# Tuning a minibinder against a cyanobacterial Knr4/Smi1-like domain-containing protein

Target sequence: MSICNLPEQFKLIFNENHPLSCSDLEIIQLERQQGINLPSTYKDFLKIMGHGAGKFLRGSDCFYQHLSQIQEWAKQLLVENDFPQTLPEDAFVFFMHQGYQFSFFRLSEGDNPPTYSYCEGQEEAYFIKSHDQFSDFLSVEINLYLKSLMLLAS

Starting binder: MRKFSERFMEIVYALNFLLEDLPEEGILISLEELERMVESFVEKFGLSEEEREWLAFAARKKYEFDAKKALEKQ

This is the structural model for those sequences.
Amino acid sequence: MSICNLPEQFKLIFNENHPLSCSDLEIIQLERQQGINLPSTYKDFLKIMGHGAGKFLRGSDCFYQHLSQIQEWAKQLLVENDFPQTLPEDAFVFFMHQGYQFSFFRLSEGDNPPTYSYCEGQEEAYFIKSHDQFSDFLSVEINLYLKSLMLLAS
Amino acid sequence: MRKFSERFMEIVYALNFLLEDLPEEGILISLEELERMVESFVEKFGLSEEEREWLAFAARKKYEFDAKKALEKQ
Repeated sequence: MSICNLPEQFKLIFNENHPLSCSDLEIIQLERQQGINLPSTYKDFLKIMGHGAGKFLRGSDCFYQHLSQIQEWAKQLLVENDFPQTLPEDAFVFFMHQGYQFSFFRLSEGDNPPTYSYCEGQEEAYFIKSHDQFSDFLSVEINLYLKSLMLLAS
Repeated sequence: MRKFSERFMEIVYALNFLLEDLPEEGILISLEELERMVESFVEKFGLSEEEREWLAFAARKKYEFDAKKALEKQ
């Protein structure tokens, strides 16, 4: 299943933010490099904008060239903060914001998996389920982007 | 992070958005200048003390993270 509602939501940003896709070969290479099979909704994200989309998500490390590195940065962040848990063995970190916050999903949790997060300084001694589905993470990010533009315009 | 309103998160996003535009315009910003931008946002949006503290934390983490990336590329 593609990310059914995301193309319509993306119309709101594509006029100003040209998406740069990953190729099928790049996605296969990522899966081989990481030794994993990625969820189909996440692969759809990569096929739509895996190399970027203008200012959308700029400043976060979530695009193709960053994905290998943020796996290690997430583990280092947990160690630096003496977090009492490690990442699940089947976690894939898909988003890292400036070294203090990251999100992941578990490869065993389906094609549109729930997402979990960690933020430096959080009170919880466990990973917080941030969204019921990866596509919800993207919808929220789109809304935050659009609303931040409105705030700056006012 | 979950303690903060959706509106505050929009404000955090807005500051980050402005900070990502500065290098494209050829503007290098010091930590002190960054701190002044945080204070201007506090004043503009009427942020609480907790919100001010978190915004300052996030801005400082961005500054430190960007500096680390610059050194790693040398």

All structures and effects on binding described here were computed, not measured.

## Trial 1: lysine 62 to arginine, phenylalanine 65 to leucine, lysine 69 to isoleucine

In the binder's third helix, Lys62 touched target Gln98, Phe65 lay against target Trp73, Gln98 and Gly99, and Lys69 touched Trp73 while pairing with target Asp61. The changes appeared to impair predicted binding.

Arg62 and Leu65 reached only Gln98, and Ile69 made no steady contact. Losing both the salt bridge and the packing around Trp73 probably hurt.

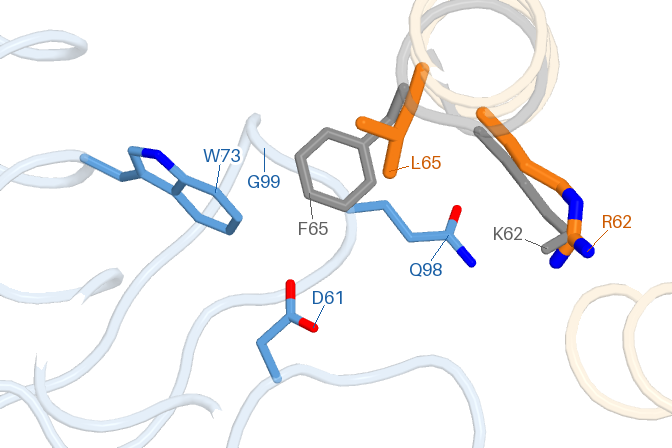
Phenylalanine 65 to leucine and lysine 62 to arginine (old side chains gray, new orange), with target Asp61, Trp73, Gln98 and Gly99 in blue. Dashes in these pictures mark polar contacts in a single prediction; some don't hold up in repeat predictions, and the text doesn't count them.

## Trial 2: isoleucine 11 to tryptophan, asparagine 16 to tyrosine, phenylalanine 65 to serine

On the first helix, Ile11 grazed target Leu151 and Asn16 hydrogen-bonded to target Gln98; Phe65 covered the Trp73 patch. Against the current lead, still the starting binder, this variant likely lost on computed binding.

Trp11 settled on Leu151 and Tyr16 on target His97 and Gln98, but Ser65 kept only Gln98. Leaving Trp73 uncovered may again have been costly.

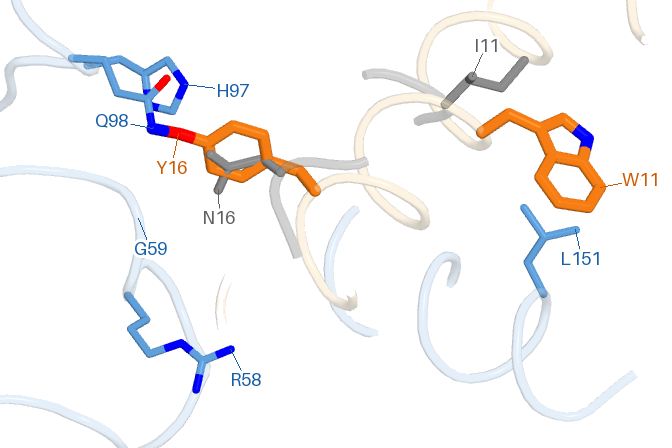
Asparagine 16 to tyrosine and isoleucine 11 to tryptophan, with target His97, Gln98 and Leu151.

## Trial 3: tyrosine 13 to histidine, glutamate 20 to lysine, aspartate 21 to glutamate, phenylalanine 65 to leucine

Tyr13 hydrogen-bonded to target Glu141 and touched Leu144, Tyr145 and Ser148. Glu20 rested on target Arg58 and Gly59, Asp21 paired with target Lys55 and Arg58, and Phe65 met Trp73. The model suggested far lower affinity.

No reliable complex emerged. Repulsion between Lys20 and Arg58 was one possible cause.

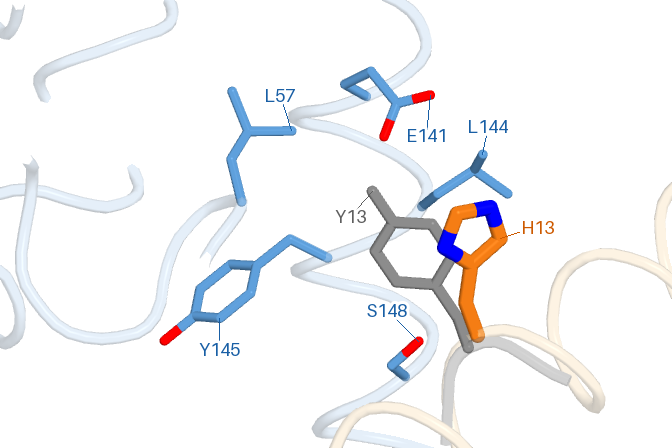
Tyrosine 13 to histidine, with target Glu141, Leu144, Tyr145 and Ser148.

## Trial 4: methionine 1 to phenylalanine, phenylalanine 17 to glutamine, glutamate 20 to glutamine

The terminal Met1 brushed target Cys119, Phe17 contacted target Lys55, Tyr145, Leu149 and Leu152, and Glu20 lay on Arg58 and Gly59. The changes tightened the binder's predicted grip, making this the current lead.

Phe1 only skimmed target Gln101. Gln17 retained Tyr145 and Leu152, and Gln20 added a backbone hydrogen bond with Arg58. Polar side chains may have suited this charged edge better than a greasy ring.

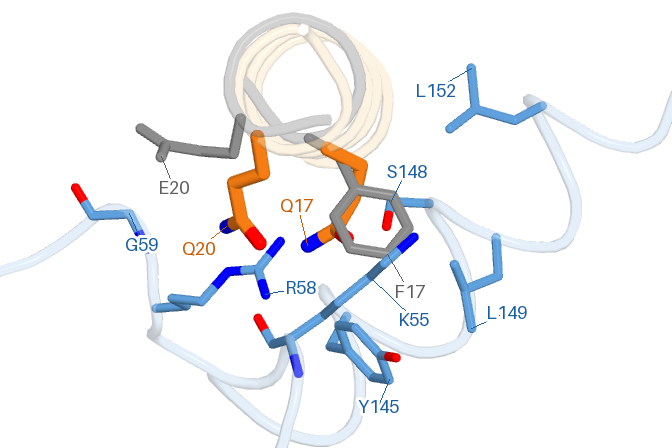
Phenylalanine 17 and glutamate 20 to glutamine, with target Lys55, Arg58, Tyr145 and Leu152.

## Trial 5: lysine 68 to glutamate, lysine 69 to isoleucine, glutamate 72 to glutamine

Late in the third helix, Lys68 and Glu72 lightly touched target Trp73, while Lys69 packed there and paired with target Asp61. There was reason to expect weaker binding from these changes.

None of the replacements held a steady contact, suggesting that the helix end had lost its purchase on the target.

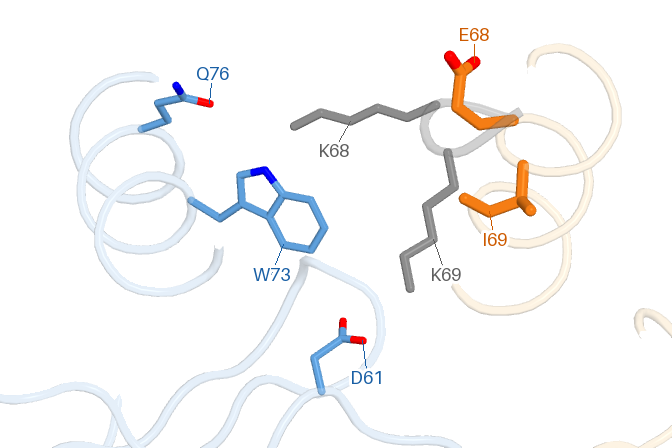
Lysine 69 to isoleucine and lysine 68 to glutamate, with target Asp61, Trp73 and Gln76.

## Trial 6: arginine 2 to serine, glutamate 10 to alanine, lysine 44 to arginine

Arg2 touched target Ile128, Glu10 formed a salt bridge with target Lys147, and Lys44, on the second helix, grazed target Ser154. The changes appeared to leave predicted binding about the same, and the current lead stayed.

Ser2 lost contact, but Arg44 hydrogen-bonded to the target backbone at Leu151 and Ser154. Ala10 still touched Lys147, and its lost charge was perhaps dispensable because binder Glu6 also paired with that lysine.

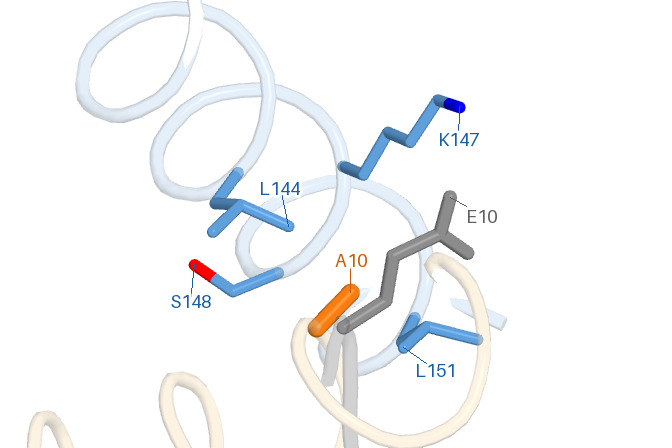
Glutamate 10 to alanine, with target Leu144, Lys147 and Leu151.

## Trial 7: arginine 2 to phenylalanine, glutamate 6 to histidine, phenylalanine 57 to tryptophan

Arg2 met target Ile128, Glu6 paired with Lys147, and Phe57, on the third helix, lay against target Tyr100 and Glu120. This variant likely tied with the current lead on computed binding and was not kept.

His6 lost contact, Phe2 found target Cys119, and Trp57 kept both partners. New packing, including binder Ala58 on Tyr100, may have offset the missing salt bridge.

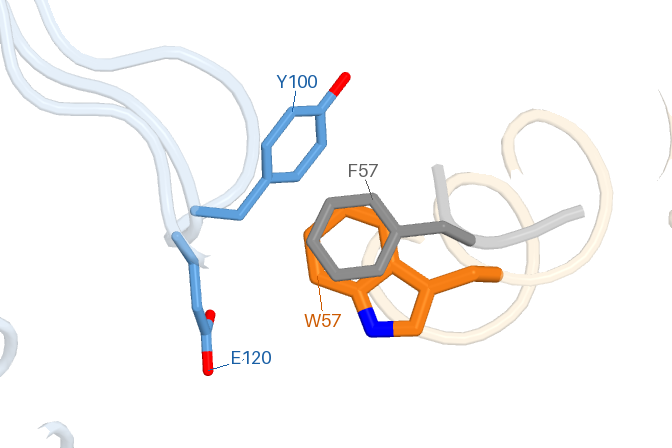
Phenylalanine 57 to tryptophan, with target Tyr100 and Glu120.

## Trial 8: glutamate 6 to leucine, glutamine 20 to arginine, phenylalanine 57 to glutamine

These residues engaged target Lys147, Arg58 and Tyr100, respectively. The model suggested that affinity fell steeply.

The binder had no dependable placement. Removing an acid and an aromatic ring while putting positive charge beside Arg58 plausibly disturbed three patches at once.

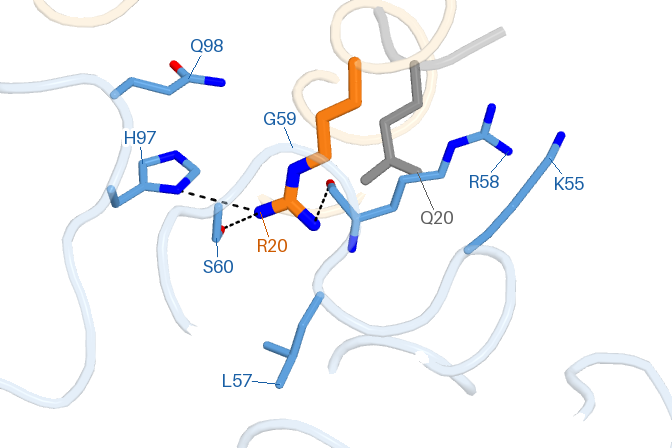
Glutamine 20 to arginine, with target Lys55, Arg58, Gly59 and Gln98.

## Trial 9: glutamine 17 to glutamate, glutamine 20 to glutamate, phenylalanine 65 to tyrosine

Gln17 touched target Tyr145 and Leu152, Gln20 held Arg58 and Gly59, and Phe65 covered Trp73, Gln98 and Gly99. The modelled grip tightened, and this became the current lead.

Glu17 made a salt bridge and a backbone hydrogen bond with Arg58, and Glu20 hydrogen-bonded to Gln98. Tyr65 stayed on Trp73 and hydrogen-bonded to target Asp61, which lost its pairing with binder Lys69. Better charge matching and the added hydroxyl could both have helped.

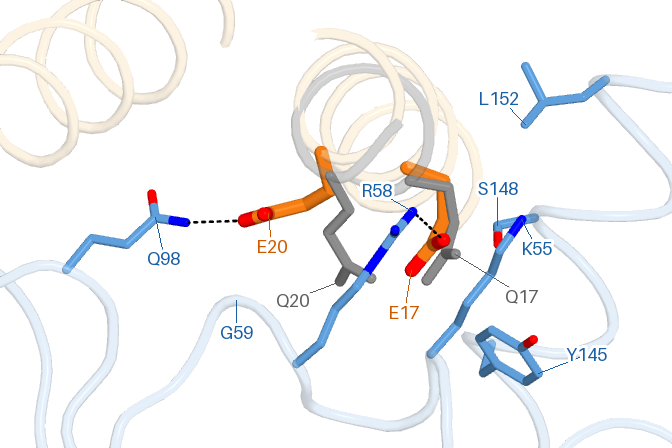
Glutamines 17 and 20 to glutamate, with target Lys55, Arg58, Gln98 and Tyr145.

## Trial 10: glutamate 10 to alanine, tyrosine 13 to histidine, phenylalanine 57 to tryptophan

Glu10 rested on target Lys147, Tyr13 hydrogen-bonded to Glu141 and touched Leu144, and Phe57 met Tyr100. Binding was expected to be neither stronger nor weaker, so the current lead stood.

Ala10 and His13 preserved those contacts, while Trp57 spread onto target Cys119 and Glu120 as binder Trp54 left Cys119. Similar rings seemed to do similar jobs.

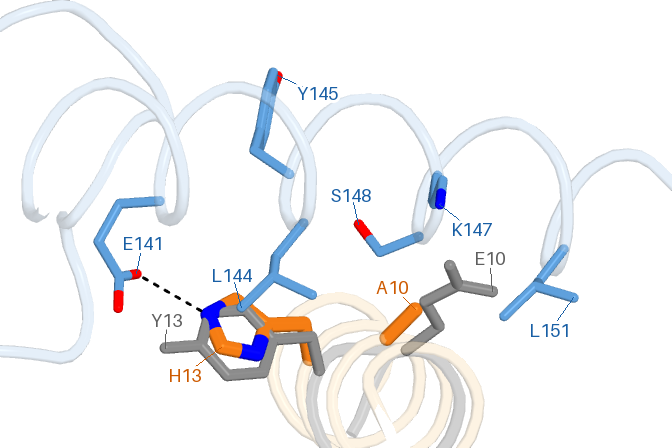
Tyrosine 13 to histidine and glutamate 10 to alanine, with target Glu141, Leu144 and Lys147.

## Trial 11: phenylalanine 1 to serine, glutamate 10 to alanine, tyrosine 13 to phenylalanine, alanine 56 to leucine

Phe1 now lay on target Cys119 and Ile128, Glu10 on Lys147, and Tyr13 on Glu141 and Leu144; Ala56 had no steady partner. The changes appeared to improve predicted binding, giving a new current lead.

Ser1 and Leu56 stayed clear of the target, and Ala10 kept Lys147. Phe13 retained its packing without the hydrogen bond, and binder Ile11 closed onto target Leu151. The contacts did not clearly explain the gain, though alanine and leucine both favor helices.

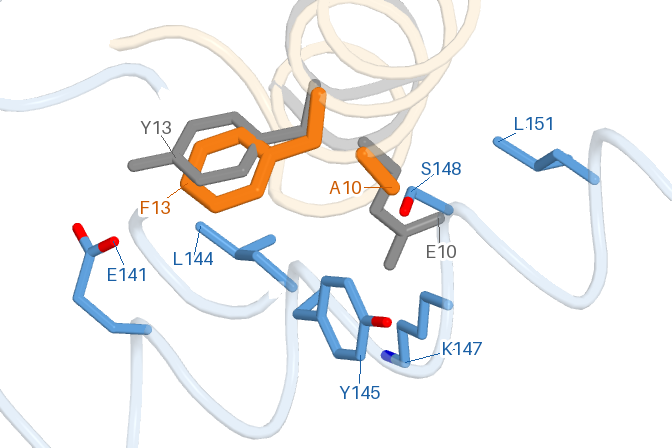
Tyrosine 13 to phenylalanine and glutamate 10 to alanine, with target Glu141, Leu144, Lys147 and Leu151.

## Trial 12: lysine 61 to glutamine, glutamate 64 to lysine, lysine 73 to alanine

Of these third-helix residues, only Lys61 steadily engaged the target, touching Tyr100 and pairing with Glu120. Computed binding likely tied with the current lead, which was retained.

Gln61 kept Tyr100, and the other two remained unengaged. The salt bridge seemed to add little, as is common for exposed ion pairs.

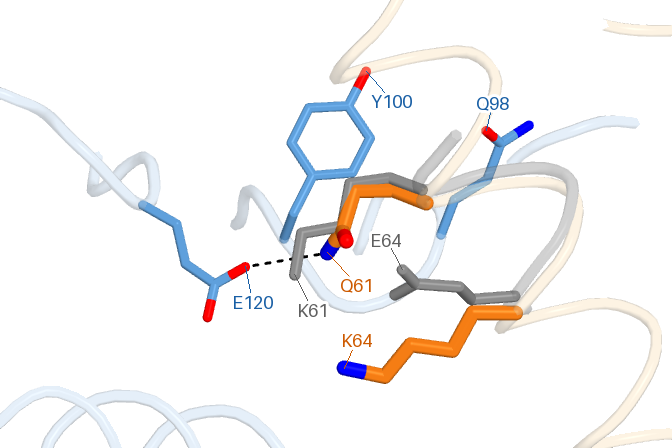
Lysine 61 to glutamine and glutamate 64 to lysine, with target Gln98, Tyr100 and Glu120.

## Trial 13: isoleucine 11 to arginine, lysine 44 to glutamine, alanine 58 to leucine

Ile11 sat against target Leu151, Lys44 skimmed Leu151 and Ser154, and Ala58 grazed Gln98 and Tyr100. The model suggested much lower affinity.

No trustworthy structure resulted. Arg11 may have brought charge into a nonpolar contact, or Leu58 may have crowded Tyr100.

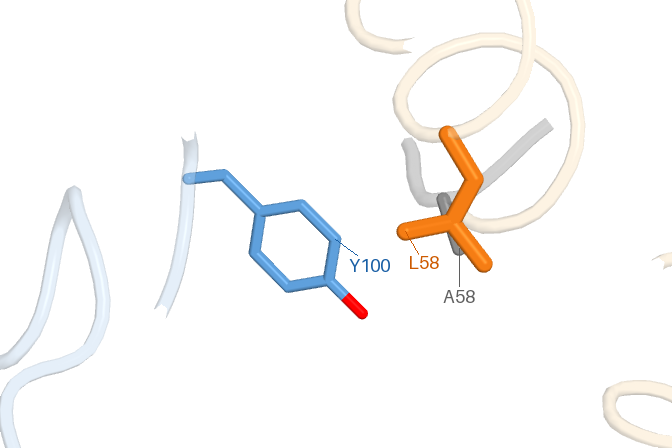
Alanine 58 to leucine, with target Tyr100.

## Trial 14: arginine 2 to glutamate, phenylalanine 13 to tyrosine, glutamate 17 to aspartate, glutamate 20 to isoleucine

Arg2 brushed target Gly121, Phe13 covered Glu141 and Leu144, Glu17 held Arg58 and Tyr145, and Glu20 touched Arg58. The predicted grip loosened greatly.

Glu2 lost contact, and Tyr13 shifted to hydrogen-bond with the backbone of target Leu57. Asp17 kept Arg58 but lost Tyr145, and Ile20 set a nonpolar group against Arg58. Binder Ala14 and Leu18 left target Leu151 and Leu152, respectively, suggesting a less snugly seated helix.

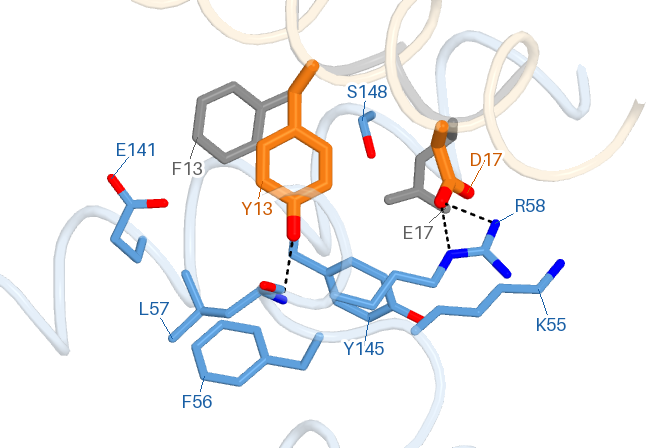
Phenylalanine 13 to tyrosine and glutamate 17 to aspartate, with target Leu57, Arg58, Glu141 and Tyr145.

## Trial 15: glutamate 6 to threonine, alanine 10 to lysine, phenylalanine 45 to asparagine, lysine 62 to glutamate

Glu6 bonded to target Asn143 and Lys147, Ala10 touched Lys147, Phe45 grazed Leu151, and Lys62 met Gln98. There was reason to expect far weaker binding.

The complex could not be placed reliably. Lys147 would have lost an acidic partner and gained a like-charged neighbor, one plausible cause.

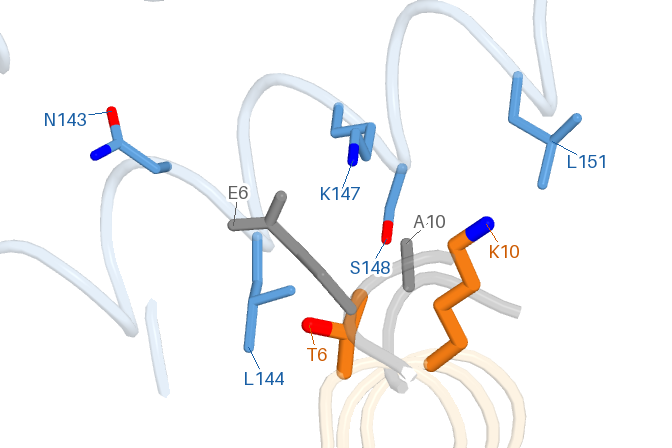
Glutamate 6 to threonine and alanine 10 to lysine, with target Asn143, Leu144 and Lys147.

## Trial 16: phenylalanine 13 to methionine, glutamate 20 to tyrosine, phenylalanine 57 to glycine

Phe13 lay on target Glu141 and Leu144, Glu20 on Arg58, and Phe57 on Tyr100. The changes appeared to impair predicted binding severely.

Met13 moved toward target Tyr145 and Ser148, Tyr20 covered Arg58 and Gly59, and Gly57 made no steady contact. Glycine removed the packing on Tyr100 and may also have destabilized the helix.

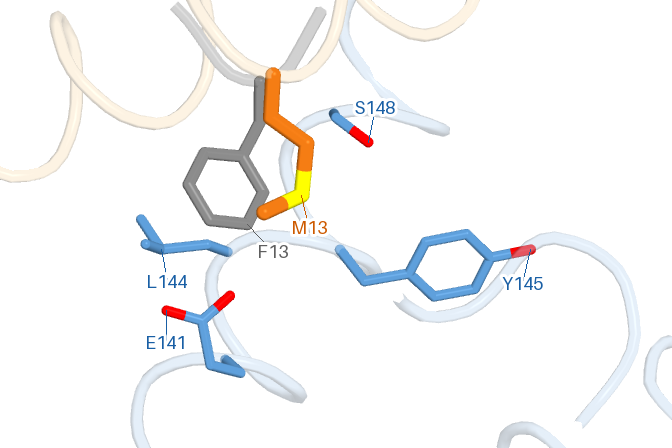
Phenylalanine 13 to methionine, with target Glu141, Leu144, Tyr145 and Ser148.

## Trial 17: glutamate 6 to aspartate, phenylalanine 57 to tyrosine, lysine 62 to tyrosine

Glu6 held target Asn143 and Lys147, Phe57 touched Tyr100, and Lys62 touched Gln98. Against the current lead, this variant likely lost heavily on computed binding.

Both tyrosines kept those contacts, and Tyr57 added a hydrogen bond to target Glu120. Asp6, apparently too short, made neither of the glutamate's bonds. That may have contributed, although histidine had been tolerated there in another setting.

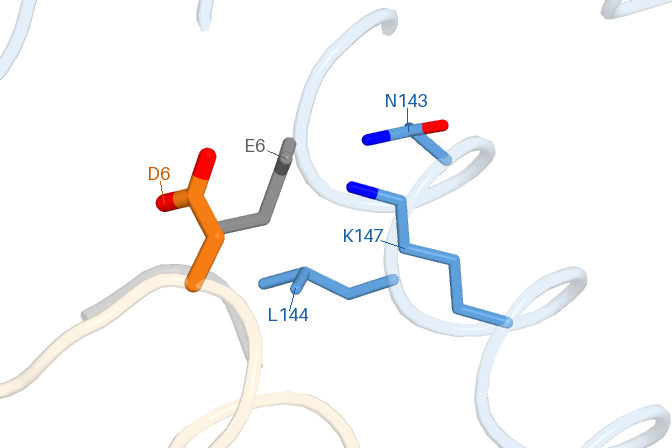
Glutamate 6 to aspartate, with target Asn143, Leu144 and Lys147.

## The final design

The best design came from trial 11, built on trials 4 and 9, and was predicted to bind far better than the start. It carried Ser1, Ala10, Phe13, Glu17, Leu56 and Tyr65, with position 20 restored to glutamate.

Final binder: SRKFSERFMAIVFALNELLEDLPEEGILISLEELERMVESFVEKFGLSEEEREWLLFAARKKYEYDAKKALEKQ

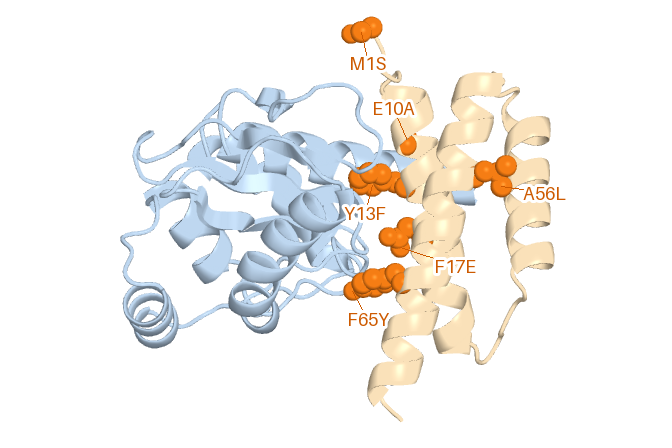
The final complex, with the target pale blue, the binder pale orange, and side chains differing from the start as orange spheres.

## What this target wants

On the binder's first helix, the predictions favored acids facing the target's positive charges: Glu6 toward Lys147 and Asn143, and Glu17, Glu20, Asp21 and Glu24 around Arg58 and Lys55. Between them, they favored a ring at position 13 against target Leu144, and nonpolar Ile11, Ala14 and Leu18 against Leu151 and Leu152. Alanine sufficed at position 10.

On the third helix, they favored Trp54 and phenylalanine or tryptophan at 57 against target Tyr100, plus Tyr65, whose ring met Trp73 while its hydroxyl reached Asp61.

Because changes came in groups, the warnings are inferences. The predictions disfavored positive charge at binder positions 10, 11 and 20, isoleucine or tyrosine at 20, shortened acids at 6 and 17, loss of the ring at 57 or 65, and isoleucine at 69.